The target was the FAD assembly factor SdhE from Gammaproteobacteria.

Target sequence: MNSLDPTALRRIKWRCRRGMLELDMMLQSFFEQRFENLDCQQQQMFTRLLDYPDQSLLEWLSGAPIDADKDVRDIVEQLRHFSSAGA

Starting nanobody (VHH), numbered sequentially along the chain: EVQLQASGGGFVQPGGSLRLSCAASGATISTKAMGWFRQAPGKEREFVSAILPSSDDMHYYADSVKGRFTISRDNSKNTVYLQMNSLRAEDTATYYCAWFKGFLLTEGNLYWGQGTQVTVSS

Predicted starting complex, target first:
């Protein structure tokens, strides 16, 4: 299960463009720096996260309670840690 | 250590134009989200504009400046610019160049250069 197909990667990168500065900075930076190092399940969960509305993503990444299943909670927590570490 | 030097401010008439420059040292700006913020006396610092490092050069503007201000970068000079046209009295402020360490627009996620004063007065 290789998730490094260049066409699939370009599509996911495109989906990281939300038109909102804060989300675009977070999602594009995380994709570029961490996505390919995630295991397959985590990559699937990140991709699934991109299906959520921008308002939900912004609220969760800003610290609001995560009202979602544990897989979504896990990937949101990874994004929060990524942003707080400055990596 | 990244150092940011903002310049190009001055006194200008309403309707006039200025171009601000932000030269960076200690880091290459081609890999950084960069932006401009401003602070008028007695007010909080507010977002003006940002440019992402992607090949698509995604640009962001506060509603108050859309259509009048243009952000750009010249990677060969390691410099970000803010072209300000149709200036108004309410644009009077100290303008700060920043680079983004994180995604939230809070002080902990931004590194600030020295500001440059823009004064718009008739």
């Amino acid at each position: 299960m290789n998730s490094l197909d260049p066409t699939a990667l370009r599509r996911i990168k495109w989906r990281c463009r939300r038109g909102m500065l804060e989300l675009d900075m977070m999602l594009q930076s995380f994709f570029e720096q961490r996505f390919e190092n995630l295991d397959c399940q985590q990559q699937q969960m990140f991709t699934r996260l991109l299906d959520y509305p921008d308002q939900s993503l912004l609220e969760w990444l800003s610290g609001a309670p995560i009202d979602a299943d544990k897989d979504v909670r896990d990937i949101v927590e990874q994004l929060r840690h990524f942003s707080s570490a400055g990596a | 250590e990244v150092q940011l030097q903002a310049s190009g401010g001055g006194f200008v008439q309403p309707g006039g134009s200025l171009r601000l420059s932000c030269a960076a040292s200690g880091a290459t700006i081609s890999t950084k989200a960069m932006g401009w913020f401003r602070q008028a006396p007695g007010k909080e610092r507010e977002f003006v504009s940002a440019i992402l490092p992607s090949s698509d050069d995604m640009h962001y503007y506060a509603d108050s400046v859309k259509g009048r201000f243009t952000i750009s970068r010249d990677n060969s000079k390691n410099t970000v610019y803010l072209q300000m046209n149709s200036l108004r009295a309410e644009d009077t402020a100290t303008y700060y160049c920043a680079w983004f360490k994180g995604f939230l627009l809070t002080e902990g996620n931004l590194y600030w250069g020295q500001g440059t004063q823009v004064t718009v007065s008739s």

All structures and binding outcomes described here were computed rather than measured.

Step 1 evaluated Leu104Ala in the binder's CDR3, and the variant was predicted to bind about as strongly as the starting design. Neither could be placed reliably on the target, so no contacts showed what shortening the leucine did. The starting design remained the best design so far.

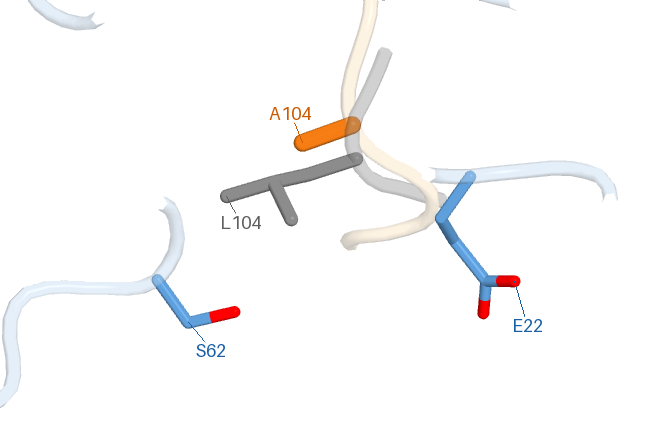
Leu104Ala with target Glu22 and Ser62; in the close-ups the old side chain is gray, the new one orange and the target's residues blue. These views use one predicted model apiece and draw its polar contacts as dashes; only those that persist from model to model count as bonds in the text.

In step 2, the predicted affinity of the Phe100Gln variant came out behind that of the best design so far. The substitution exchanged an aromatic ring in CDR3 for a polar amide. The binding mode was uncertain before and after, so contacts could not account for the loss. Phe100 stayed.

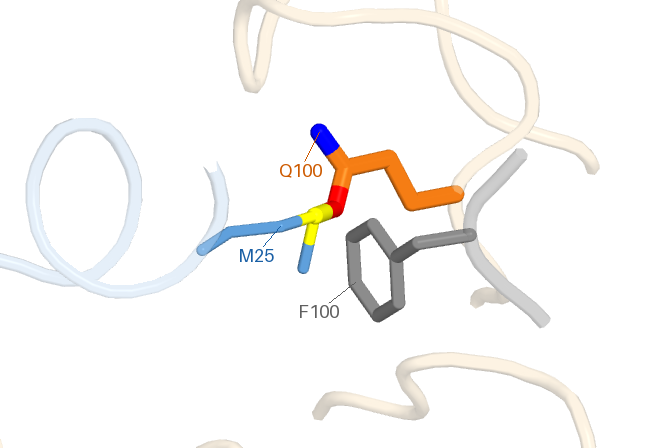
Phe100Gln with target Met25.

According to the structural model, Phe100Ile in step 3 left binding about the same. Unlike glutamine, isoleucine kept the position nonpolar, and it rested against target Met25 where the phenylalanine had no dependable placement. That contact brought no clear gain, and the substitution was not carried forward.

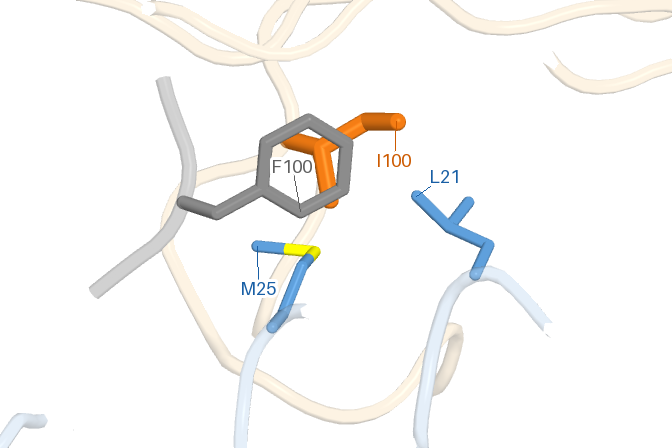
Phe100Ile with target Leu21 and Met25.

Introducing Ala33Asp into CDR1 in step 4 lowered the predicted affinity. A charged carboxylate is costly to bury without a partner, which may have counted against it, but neither design settled convincingly on the target. The substitution was dropped.

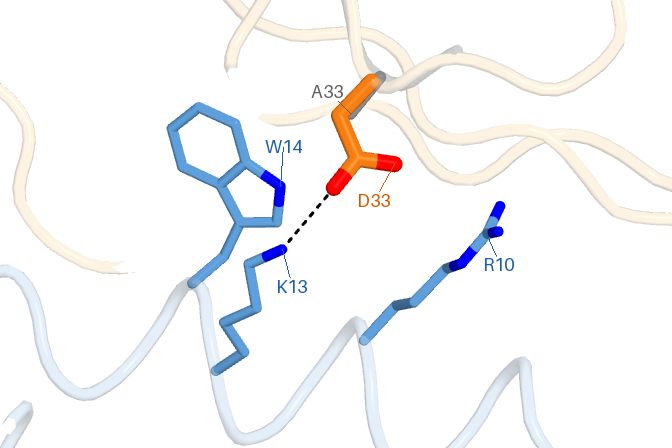
Ala33Asp with target Arg10, Lys13 and Trp14, the old binder laid onto the new pose.

Under Asp56Gly in step 5, the computed interaction with the target was essentially unaffected. Removing a negative charge from CDR2 and loosening its backbone left the binder's position as uncertain as before. Asp56 was retained.

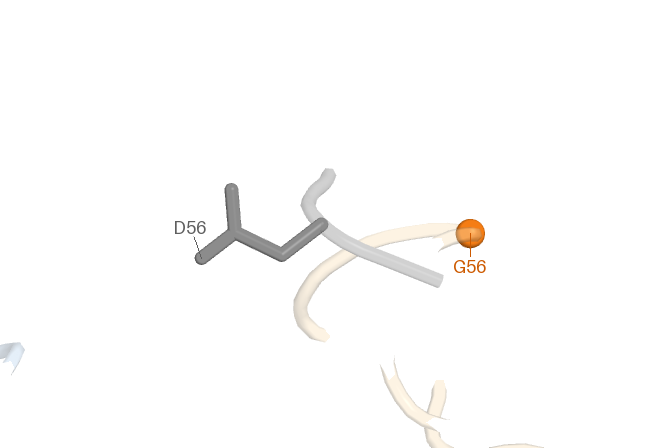
Asp56Gly, the old binder laid onto the new pose, with no target residue close enough to be drawn.

With Lys101Arg in step 6, the modelled binder appeared to hold the target about as tightly as the best design so far. The substitution preserved a positive charge in CDR3, and the arginine found no lasting partner on the target, consistent with the lack of effect. It was not kept.

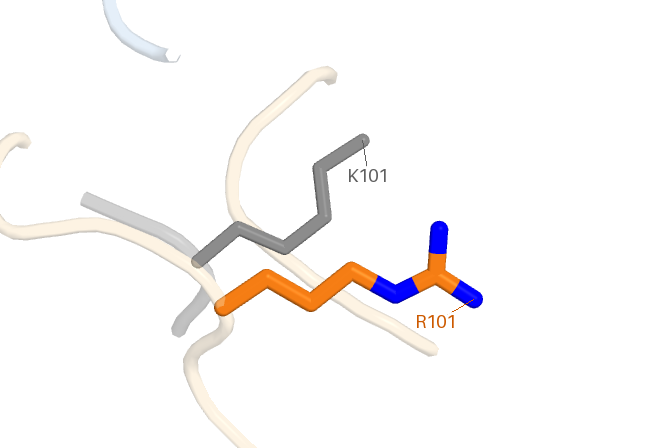
Lys101Arg, with no target residue close enough to be drawn.

Step 7 evaluated Ala33Pro+Asp56Pro, and this binder was predicted to bind about as strongly as the best design so far. Where the starting residues had no reliable placement, Pro33 in CDR1 lay against target Met25 and Pro56 in CDR2 made no persistent contact. Proline's nonpolar ring is a plausible partner for methionine, but the pair brought no net gain and was set aside.

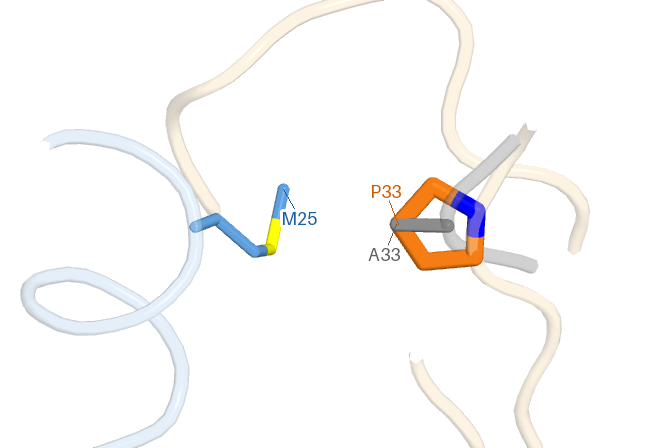
Ala33Pro with target Met25.

In step 8, the predicted affinity of the Leu52Val variant came out roughly even with that of the best design so far. The shorter CDR2 side chain was still hydrophobic and met target Met25, although there was no trustworthy leucine contact to compare it with. The starting design still stood.

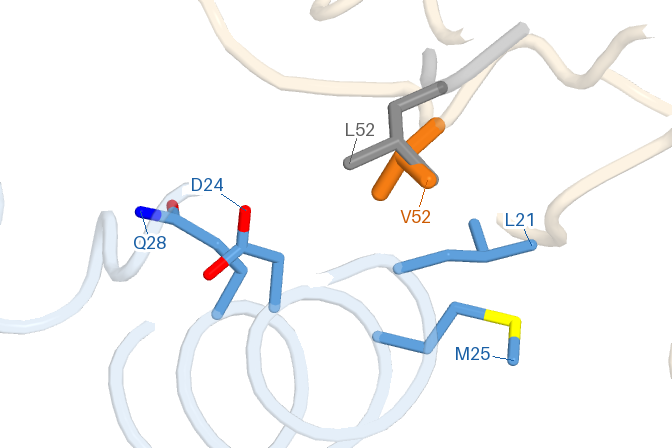
Leu52Val with target Leu21, Asp24, Met25 and Gln28.

According to the structural model, Ala33Trp in step 9 increased binding to the target. The alanine design had never docked reliably, whereas the tryptophan nestled against target Met25, Met26 and Phe82, all in helices. Its broad indole ring probably anchored CDR1 on this hydrophobic patch. That reading also fitted the earlier substitutions, since aspartate was charged and proline reached only Met25. The Ala33Trp variant became the best design so far.

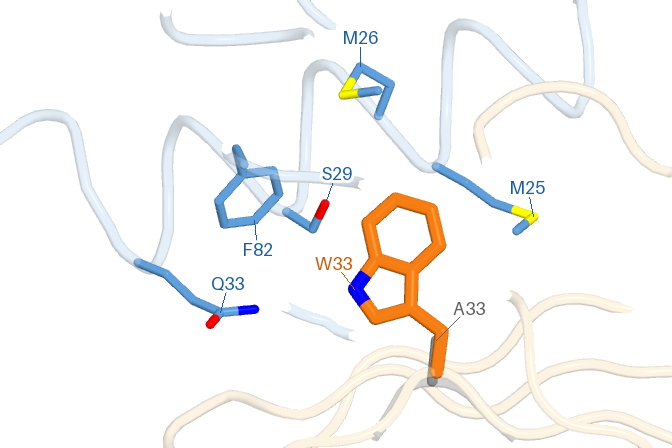
Ala33Trp with target Met25, Met26, Ser29, Gln33 and Phe82, the old binder laid onto the new pose.

Introducing Phe100Leu in step 10 lowered the predicted affinity sharply. In the best design so far, Phe100 leaned on target Met25, and with leucine the binder no longer had a well-defined place on the target. Leucine is also hydrophobic, and its isomer isoleucine had been tolerated in the starting design, so side-chain shape may have mattered here. Phe100 was kept.

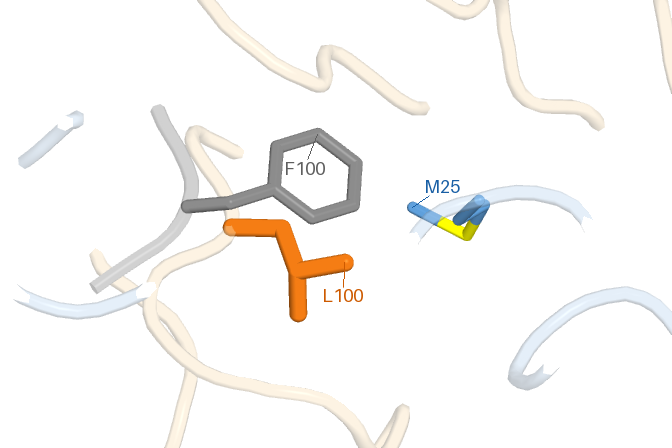
Phe100Leu with target Met25.

Under Lys32Arg+Phe103Leu in step 11, interaction with the target was predicted to be strongly disfavoured. Lys32 in CDR1 had rested against target Ala87, in the C-terminal loop, and hydrogen-bonded to its backbone. Phe103 in CDR3 had engaged target Glu22, Leu23, Met26, Leu58 and Leu61. The variant could not be positioned with confidence, and this step alone could not divide the loss between the substitutions. Both were discarded.

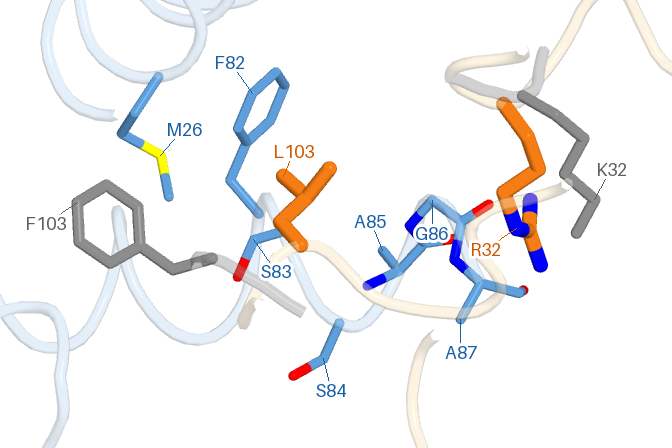
Lys32Arg+Phe103Leu with target Met26 and Phe82 through Ala87, the variant laid onto the earlier design's pose.

With Leu52Phe in step 12, the modelled binder appeared to bind less tightly. Leu52 had sat against target Met25, and the phenylalanine variant lost its dependable binding mode. Since the smaller valine had been tolerated in the starting design, the ring may have been too bulky for the space beside the target helix. Leu52 stayed.

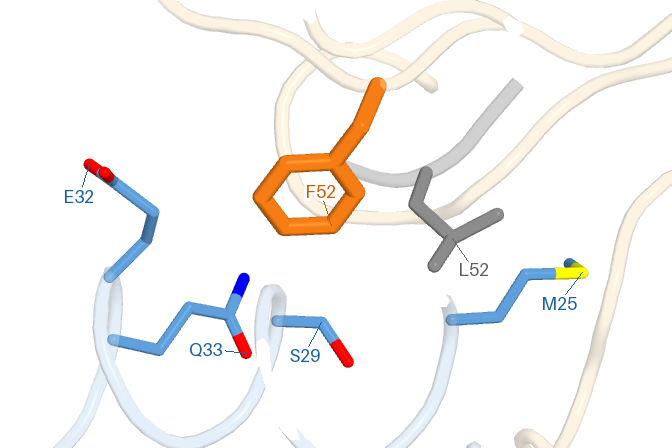
Leu52Phe with target Met25, Ser29, Glu32 and Gln33.

Step 13 evaluated Phe103Leu alone, and this binder was predicted to bind more weakly than the best design so far. The phenyl ring had spanned a largely hydrophobic site lined by target Leu23, Met26, Leu58 and Leu61, with Glu22 alongside. The leucine variant had no reliable placement, perhaps because the smaller side chain could not fill that site. The loss was milder than in step 11, suggesting that Lys32Arg had added to the damage there. Phe103 was retained.

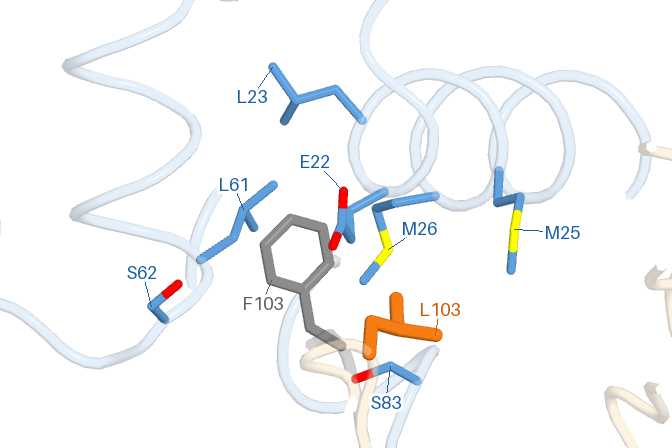
Phe103Leu with target Glu22, Leu23, Met26 and Leu61, the variant laid onto the earlier design's pose.

In step 14, the predicted affinity of the Met58Leu+Lys101Ile variant came out ahead of that of the best design so far. Binder Leu58 in CDR2 lay along target Gln28, Ser29 and Glu32, just as the methionine had. Lys101 had touched target Ala87, while Ile101 made no consistent contact. The contacts therefore did not explain the gain. Less flexible side chains might have helped to hold the loops in shape, but neither substitution was tried alone. Both joined Ala33Trp in the best design so far.

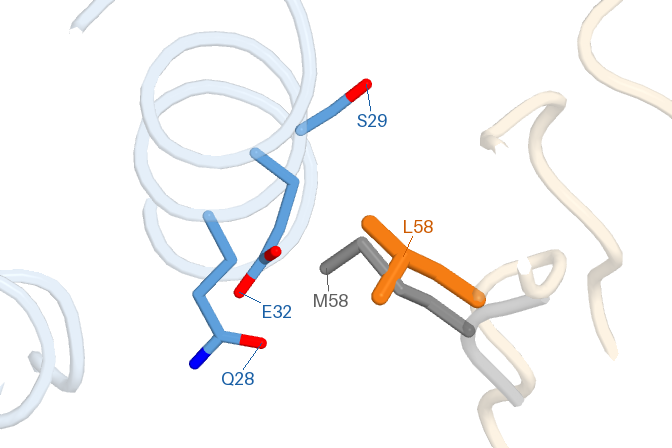
Met58Leu with target Gln28, Ser29 and Glu32.

According to the structural model, Phe100Ile in step 15 increased binding to the target. Phe100 had pressed against target Met25 and the isoleucine only grazed it, so added contact was not the explanation. Isoleucine branches close to the backbone, unlike leucine or glutamine, and may have steadied the base of CDR3. The same substitution had been neutral in step 3, so its value seemed to depend on the rest of the binder. It was carried forward into the best design so far.

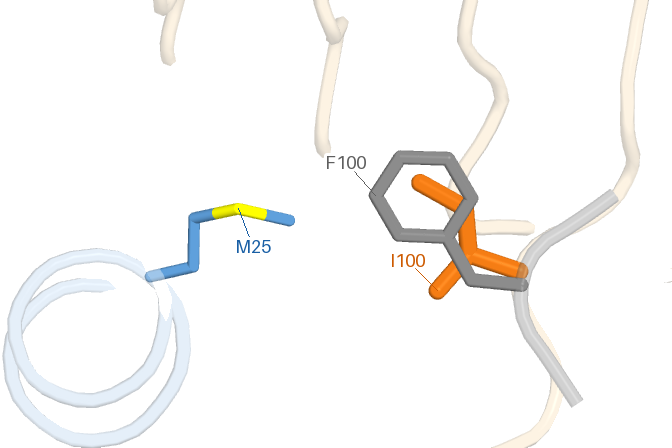
Phe100Ile with target Met25.

Introducing Ser54Ala+Leu105Lys in step 16 greatly lowered the predicted affinity. In CDR2, Ala54 sat more fully against target Glu32 than the serine had. In CDR3, Leu105 had covered target Leu21 and Glu22, but the lysine kept only Glu22. Elsewhere, binder Phe103 gained target Ser62 and binder Leu58 lost target Glu32. Trading a hydrophobic partner of Leu21 for a charged side chain was a plausible cause, even with a glutamate nearby, although neither substitution was isolated. The pair was rejected.

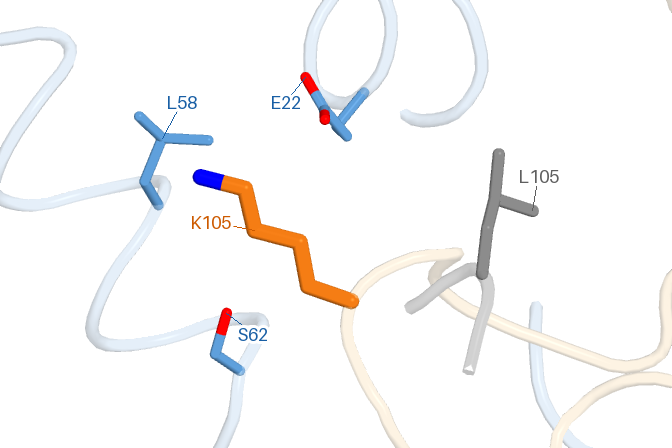
Leu105Lys with target Glu22, Leu58 and Ser62, the old binder laid onto the new pose.

Under Ala50Gly in step 17, interaction with the target was predicted to be much less favourable. The methyl group of Ala50 in CDR2 had fitted against target Met25, and glycine had no stable contact. Removing that one carbon probably left a gap in the packing around the methionine, and it may also have loosened the backbone. Ala50 stayed.

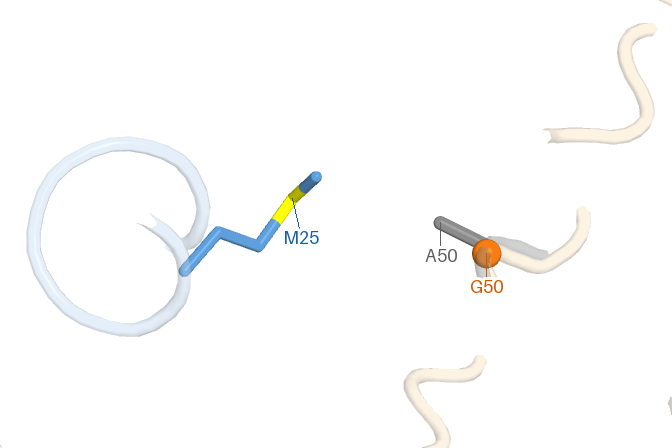
Ala50Gly with target Met25.

With Ser54Gly+Leu104Phe in step 18, the modelled binder appeared to bind less tightly. Gly54 lost the serine's light touch on target Glu32. Phe104 kept the leucine's contact with target Ser62 and also reached target Glu22 and Leu58, so a wider footprint did not guarantee a better prediction. Either a more flexible CDR2 or crowding by the ring could have been responsible. Neither substitution was kept.

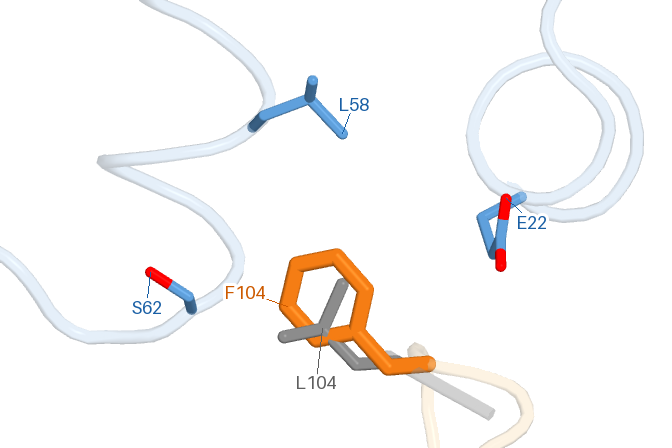
Leu104Phe with target Glu22, Leu58 and Ser62.

Step 19 evaluated Ile101Val+Phe103Ile, and this binder was predicted to bind more weakly than the best design so far. Ile101 had brushed target Ser83 and Ser84, while valine brushed only Ser83. Compared with phenylalanine, Ile103 kept target Glu22, Met26 and Leu61 and gained Ser62, but lost Leu23 and Leu58. Binder Leu104 picked up target Leu58, and binder Trp33 lost target Phe82. The result echoed Phe103Leu in suggesting that an aliphatic side chain underfilled this site, though Ile101Val may have contributed. The pair was dropped.

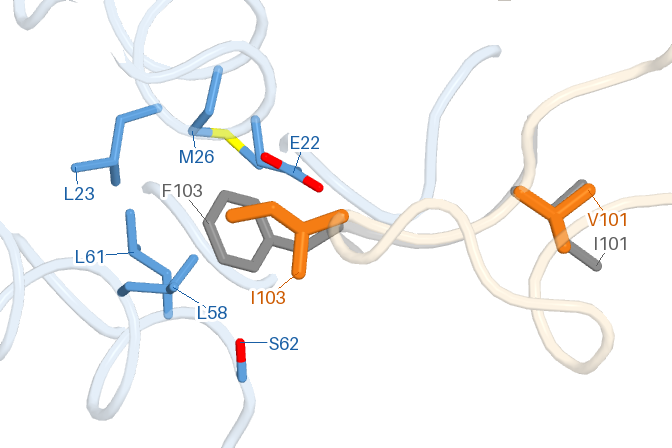
Ile101Val+Phe103Ile with target Glu22, Leu23, Met26, Leu58, Leu61 and Ser62.

The overall best design came from step 15 and carried Ala33Trp+Met58Leu+Phe100Ile+Lys101Ile. It was predicted to bind far better than the starting design, and its interface was modelled with confidence.

Final sequence: EVQLQASGGGFVQPGGSLRLSCAASGATISTKWMGWFRQAPGKEREFVSAILPSSDDLHYYADSVKGRFTISRDNSKNTVYLQMNSLRAEDTATYYCAWIIGFLLTEGNLYWGQGTQVTVSS

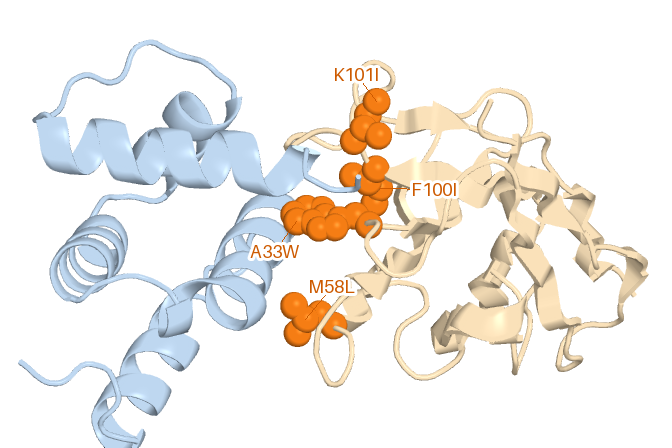
The whole final complex, with the target pale blue, the binder pale orange and the side chains that differ from the start as orange spheres.

The predictions favoured a binder that enclosed target Met25 and covered the hydrophobic helical surface around it, with two aromatic anchors. Tryptophan at binder position 33 lay against target Met25, Met26, Ser29 and Phe82. Phenylalanine at 103 occupied the site formed by target Glu22, Leu23, Met26, Leu58 and Leu61. Around Met25, the models preferred modest nonpolar side chains, alanine at 50 and leucine at 52. They also favoured isoleucine at 100 once the other substitutions were in place, and leucine at 58 together with isoleucine at 101, for reasons the contacts did not reveal.

At the edges, binder Leu105 covered target Leu21 and Glu22, binder Leu104 met target Ser62, and binder Leu58 lay along target Gln28, Ser29 and Glu32. Some contacts came from positions that were never varied. Framework Phe47 met target Leu21, framework Tyr60 lay against target Leu21, Asp24 and Met25 and hydrogen-bonded to Gln28, and the backbone of binder Pro53 hydrogen-bonded to target Gln33.

The predictions argued against aspartate at binder position 33, glycine at 50, phenylalanine at 52, glutamine or leucine at 100, and a smaller aliphatic residue at 103. Arginine at 32, lysine at 105, phenylalanine at 104, valine at 101 and alanine or glycine at 54 appeared only in disfavoured pairs, so the case against each was less certain. Overall, the models favoured nonpolar side chains matched in size and shape to each site over simply adding bulk or contacts.